Designing an antibody Fv against antitoxin HicB

The target is antitoxin HicB from Lachnospiraceae: MEKEFEYEGYKGTVNYDKNCDYYTGEVVIDGRIYTYEGDTLEELREDFEDIIDSMIAFEEMDDGDT

The starting Fv, numbered sequentially along each chain: VH: EVQLVQSGAEVKKPGSSVKVSCKASGGRFRNKAYSWVRQAPGQGLEWMGGILLLFDIANYAQKFQGRVTITADESTSTAYMELSSLRSEDTAVYYCARLSFRRKNPGVSWGQGTLVTVSS VL: NFMLTQPHSVSESPGKTVTISCTRSSGSIDSDWLYWYQQRPGSAPTTVIYRGTERPSGVPDRFSGSIDSSSNSASLTISGLKTEDEADYYCQSLKANTFSDVFGGGTKLTVL

Predicted complex (target, then binder):
Amino acid sequence: MEKEFEYEGYKGTVNYDKNCDYYTGEVVIDGRIYTYEGDTLEELREDFEDIIDSMIAFEEMDDGDT
Amino acid sequence: EVQLVQSGAEVKKPGSSVKVSCKASGGRFRNKAYSWVRQAPGQGLEWMGGILLLFDIANYAQKFQGRVTITADESTSTAYMELSSLRSEDTAVYYCARLSFRRKNPGVSWGQGTLVTVSS
Amino acid sequence: NFMLTQPHSVSESPGKTVTISCTRSSGSIDSDWLYWYQQRPGSAPTTVIYRGTERPSGVPDRFSGSIDSSSNSASLTISGLKTEDEADYYCQSLKANTFSDVFGGGTKLTVL
């Protein structure tokens, strides 16, 4: 079983909840915690990668634009 | 597989408001963008605005600024669009669309549409 | 800000090939956030091309998308036309840095 995810230079945790039979994880980006979850490991990975891709797309906005 | 199910058709009077719902099933609700697009009879698709829950951002087309509010309820996986001060030219089919920023399989899924008729 | 311009209508016979253009008015066209939609009468739009050139699962390979940087345009090409392809077609570009959408005006395809 995968112990952590890595995508686009970000690392996130992988946890399995035996009582609820699903996966959870978290990633820290710029001091903020983002959580993800899934019913399968693949769904968990997809949720993690969604967060990272969304962050990258959004970071293309510079505060310096006027 | 993602499905977007919208609330039913509505008939409204000028000056009133309408709130259309869009319930998402399949996939993760919070990690996607939800856009609202309308189509007046015989016309093209017109973007109204959207919401990206992950960053608590809502953005609106200039034409609708001040009249439209887009919100979401994560507990029910439902996005909402409220349009106020309705006029007859607001008669249209209103669509919700889910946008994914995934690079390897980005996709846009569309709801079935909600007809809103504004008449005296 | 920019606009996406499409022809108002195009028509062609079954079995032939049609190309629908989508020209961006300012700034360079960006395939990463460019989509094509098919909308049959009375139905919601469905995605036929994403990332300028990619087909979602279930879309026939006779649908293809391309980008021409020299004319600053995208194209949707439909080969082997069938009567069921008669629909409205829209291009869309997402402005990622503002999270906003720009739609083309739509093209009515008639299959004669």

All structures and binding effects described here are computed predictions, and none has been measured.

Design 1. VH R28G with VH N31D ranks lower than the starting sequence, which remains the parent. In CDR-H1, VH R28 forms salt bridges with target E37 and D47, while VH N31 hydrogen-bonds to target D47 and rests against D50. The variant cannot be placed reliably, so its contacts are unknown. Removing a positive charge and adding a negative one probably suits this acidic patch poorly.

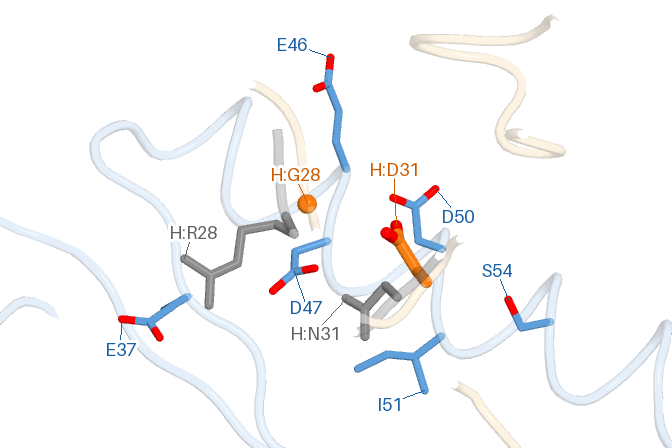
VH N31D and R28G are overlaid on the parent pose near target E37, D47 and D50, with old side chains gray, new ones orange and target residues blue. Throughout, dashed lines are the polar contacts of just the one model drawn; only those that persist from model to model count as bonds in the text.

Design 2. VL F99P leaves the ranking essentially unchanged and is not kept. Neither residue at this CDR-L3 position touches the target consistently. Elsewhere, VH N31 gains a backbone hydrogen bond with target S54 and VL W33 meets target E60, without a net predicted benefit.

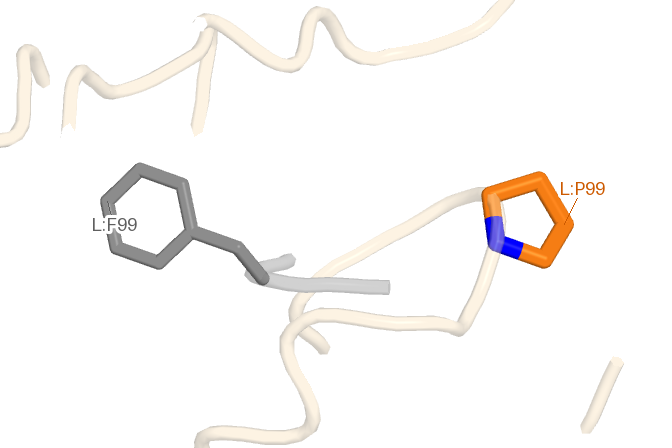
VL F99P is shown with the parent overlaid on the new pose and no target residue close enough to draw.

Design 3. The combination of VH R28L, L54M, I57W and R102I is predicted to destabilize the complex and is dropped. In the parent's CDR-H2, VH L54 lies against target Y34 and I51, and VH I57 against target F58. The two arginines pair with acidic side chains, VH R102 with target D53. No dependable pose emerges, so the cost could come from lost charge pairing, a reshaped hydrophobic contact, or both.

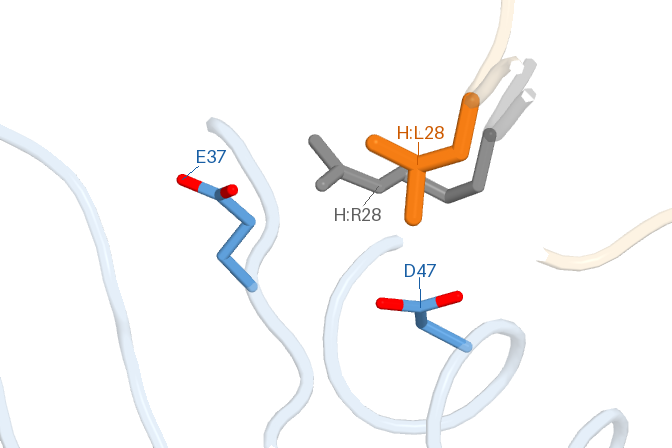
VH R28L is overlaid on the parent pose beside target E37 and D47.

Design 4. With VH N31Y, K32H and S100H plus VL W33L, the Fv ranks lower, and the parent sequence stays. Three of the original residues gather at target D50: VH N31 packs against it, VH K32 forms a salt bridge, and VH S100 grazes it. VL W33 covers target A57. The new binding geometry is uncertain, but three added rings may crowd target D50, and a mostly neutral histidine is a weak substitute for lysine's charge.

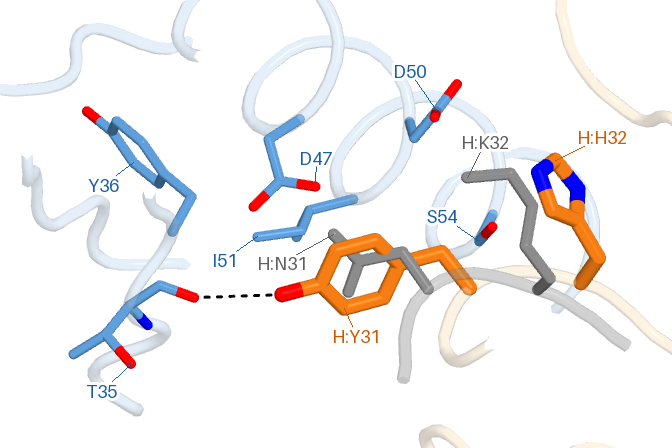
VH N31Y and K32H appear with target D47, D50, I51 and S54.

Design 5. Pairing VH R28Q with VH F55Y is predicted to destabilize the complex, so neither is retained. VH F55 normally nestles among target Y34, S54, M55 and F58. Tyrosine would bring a hydroxyl to this largely nonpolar site, while glutamine cannot reproduce the arginine's salt bridges. Without a trustworthy pose or separate variants, neither mutation can be singled out.

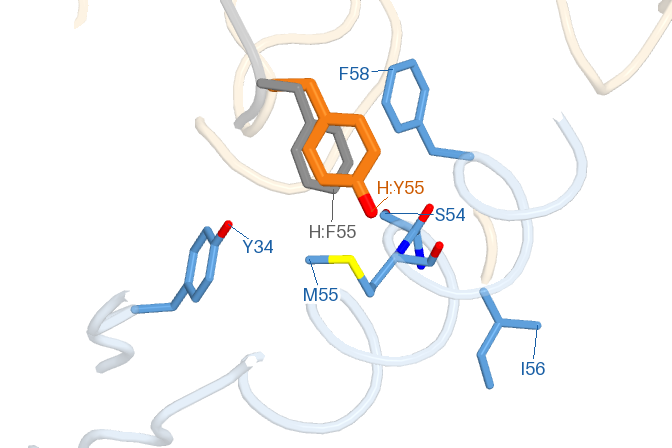
VH F55Y is overlaid on the parent pose among target Y34, S54, M55 and F58.

Design 6. VH R102E ranks about level with the parent sequence and is not adopted. This CDR-H3 residue loses its salt bridge to target D53 and now holds a negative charge against target D50. Meanwhile, VH R28 gains contact with target E43, and VH R103 with target E8. These gains may compensate, or the original salt bridge may contribute little.

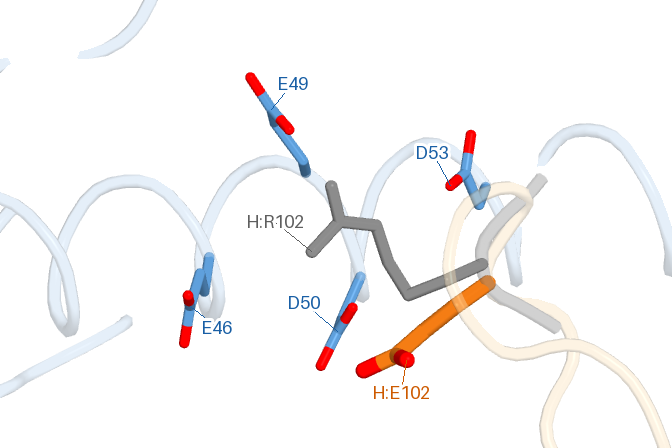
VH R102E is shown near target E46, E49, D50 and D53.

Design 7. VH F55V makes no clear difference to the ranking, and phenylalanine stays. Valine keeps the contact with target M55 but gives up Y34, S54 and F58. Neighboring VH L54 now also reaches target M55, and VH N31 gains a backbone hydrogen bond with target S54. The site seems to tolerate a smaller hydrophobic residue, perhaps because its neighbors adjust.

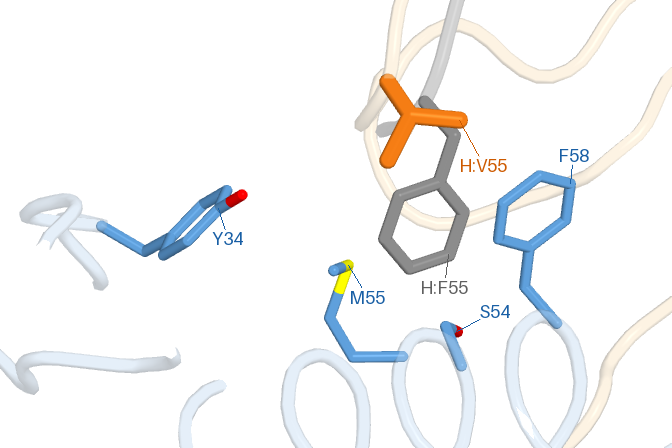
VH F55V appears with target Y34, S54, M55 and F58.

Design 8. Together, VH R28Q, N31I and S100F and VL A96R rank lower and are discarded. The first two remove the groups that bond to target D47. The others put large side chains where VH S100 only brushes target D50 and VL A96 only brushes target M61. Lost polar bonding and crowding are both plausible causes, but the modelled placement is too uncertain to distinguish them.

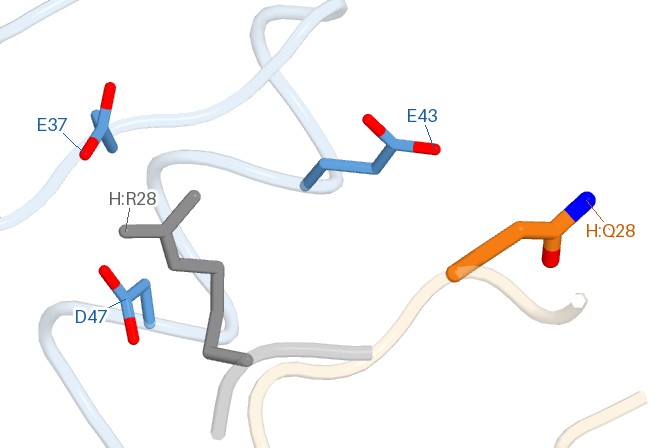
VH R28Q is overlaid on the parent pose near target E37, E43 and D47.

Design 9. The set of VH N31L, F55L and F101M with VL T98Q is predicted to destabilize the complex, leaving the parent sequence in place. Leucine cannot make the side-chain hydrogen bond from VH N31 to target D47. Two aromatic rings also go, including that of VH F101 on target S54 and A57, while VL T98 has no lasting contact to lose. No reliable pose is available. Since valine is tolerated at VH position 55, losing that ring alone is an unlikely explanation.

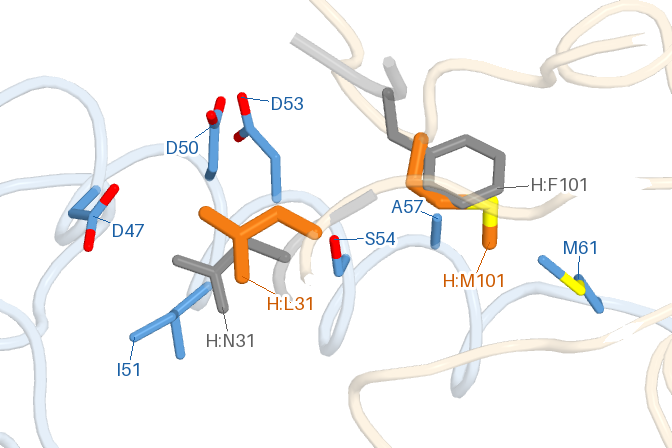
VH N31L and F101M are shown with target D47, D50, S54 and A57.

Design 10. VH R102S with VL D32H ranks higher and becomes the parent sequence. Serine still lies against target D50 but gives up the salt bridge to D53, and VH N31 loses its packing against target D50. In CDR-L1, histidine hydrogen-bonds to target E60, where aspartate has no steady partner. Replacing a negative charge with a hydrogen-bond donor near a glutamate could explain the gain, although neither mutation is tested alone.

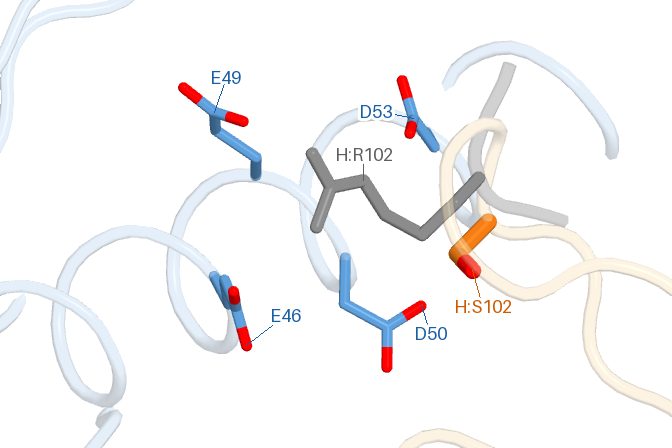
VH R102S appears near target E46, E49, D50 and D53.

Design 11. After VH S102N and R103K, the ranking holds steady, and the pair is not kept. Asparagine only skims target E46, D50 and D53. Lysine preserves the arginine's salt bridge to target E8 and its backbone hydrogen bond with D53, but loses the salt bridge to D53. The bond from VL H32 to target E60 also disappears, suggesting that it is not indispensable.

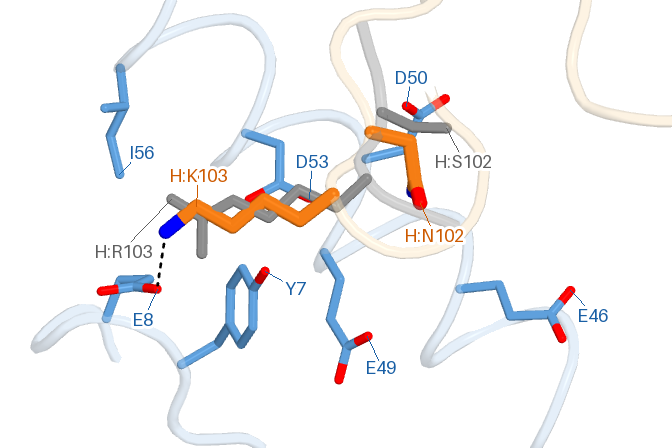
VH R103K and S102N are shown with target E8, E46, D50 and D53.

Design 12. VH L52F is predicted to stabilize the complex and joins the parent sequence. Leucine at this CDR-H2 position has no persistent target contact, and phenylalanine only just reaches target S54, so direct contact explains little. Elsewhere, VH R28 recovers its salt bridge with target E37, and VH N31 trades packing against target I51 for a hydrogen bond to D50. The larger ring may help position the adjacent CDR-H1 loop.

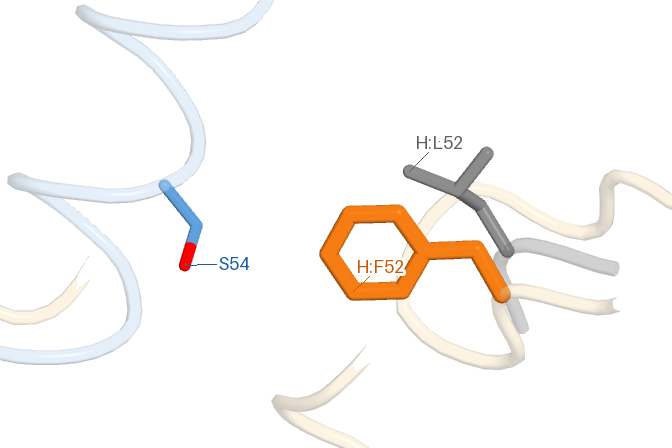
VH L52F is shown beside target S54.

Design 13. Combining VH R103K with VL W33Y gives about the same rank, so the parent sequence stands. Lysine again keeps the salt bridge to target E8 and loses the one to D53. Tyrosine retains tryptophan's contact with target A57, hydrogen-bonds to that residue's backbone and reaches target M61. The extra contacts bring no evident advantage.

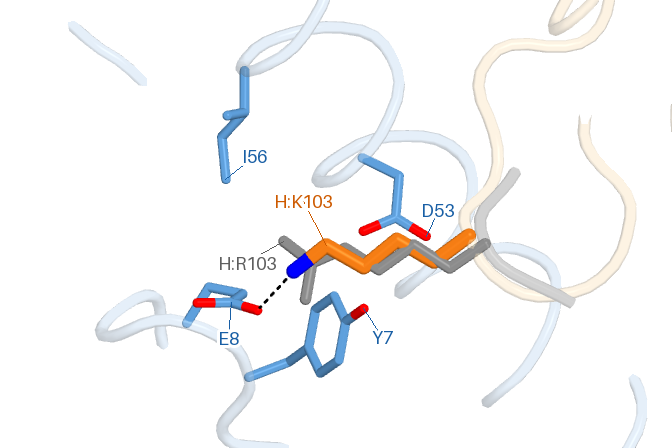
VH R103K appears with target Y7, E8, D53 and I56.

Design 14. VL W33Y alone is predicted to leave the stability of the complex much as it is, and is not carried forward. Tyrosine makes the same contacts with target A57 and M61 as in design 13. That earlier tie therefore probably reflects two nearly neutral mutations rather than a gain cancelling a loss.

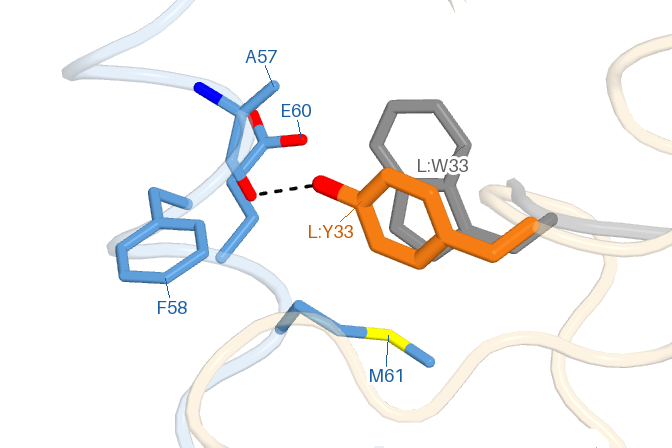
VL W33Y is shown near target A57, F58, E60 and M61.

Design 15. VH R103K with VL A96V ranks alongside the parent sequence, which is retained. Lysine behaves as before. In CDR-L3, alanine's glancing contact with target D62 gives way to valine lying against target F58 and M61. VL R51 gains a salt bridge to target E60, and VL K95 and N97 meet target M61 and F58, respectively. Losses may offset this, as VH N31 drops its hydrogen bond to target D50 and VH F101 leaves target S54.

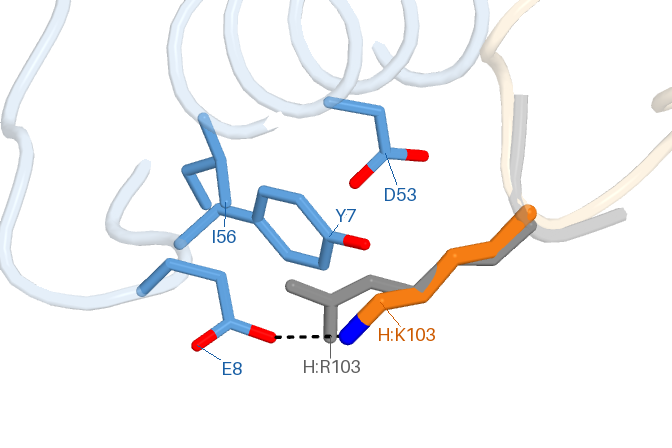
VH R103K is drawn among target Y7, E8, D53 and I56.

Design 16. VH R103K together with VL W33Y, A96V and D101V ranks higher, and all four are kept. Lysine holds the salt bridge to target E8 and the backbone hydrogen bond with D53. Tyrosine now spans target A57 and E60, hydrogen-bonding to the latter, and VL V96 settles against target A57 and F58. VL N97 also meets target F58 and VL R24 gains a salt bridge to target D65, while VH F101 leaves target S54. VL position 101 makes no steady target contact as either residue. Removing its charge may ease the approach to an acidic target or reshape CDR-L3, but VL D101V is never tested alone, so the gain belongs to the combination.

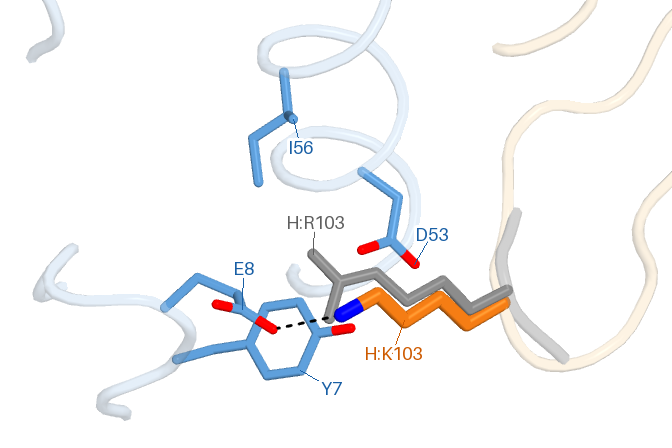
VH R103K is shown beside target Y7, E8, D53 and I56.

Design 16 is the best overall and ranks far higher than the start, with moderate confidence in its predicted interface. It carries VH L52F, R102S and R103K, and VL D32H, W33Y, A96V and D101V.

Its sequence: VH: EVQLVQSGAEVKKPGSSVKVSCKASGGRFRNKAYSWVRQAPGQGLEWMGGIFLLFDIANYAQKFQGRVTITADESTSTAYMELSSLRSEDTAVYYCARLSFSKKNPGVSWGQGTLVTVSS VL: NFMLTQPHSVSESPGKTVTISCTRSSGSIDSHYLYWYQQRPGSAPTTVIYRGTERPSGVPDRFSGSIDSSSNSASLTISGLKTEDEADYYCQSLKVNTFSVVFGGGTKLTVL

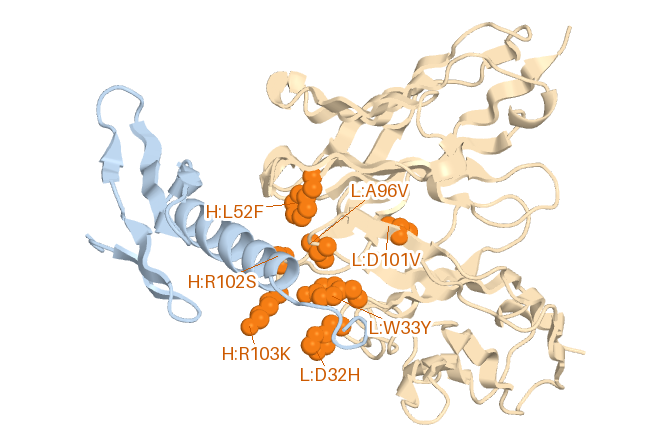
The whole final complex shows the target in pale blue and the binder in pale orange, with side chains that differ from the start as orange spheres.

Against HicB, the predictions favor positive charges and hydrogen-bond donors at particular acidic sites: VH R28 at target E37 and D47, VH N31 at target D47 and D50, VH K32 at target D50, and lysine or arginine at VH position 103 facing target E8. VH position 102 does not appear to need a positive charge.

They also favor hydrophobic cover along the target helix from I51 to F58, supplied by VH L54, F55, I57 and F101 and VL V96. Phenylalanine is preferred to leucine at VH position 52, probably for indirect support. Near target A57 and E60, rings that can hydrogen-bond, such as VL H32 and Y33, fit well, and both designs that remove a VL aspartate rank higher.

The main change to avoid is stripping CDR-H1 of its basic and amide side chains. Every design that replaces VH R28, N31 or K32 ranks lower, although each carries several mutations, so the evidence applies to the group more firmly than to any one residue.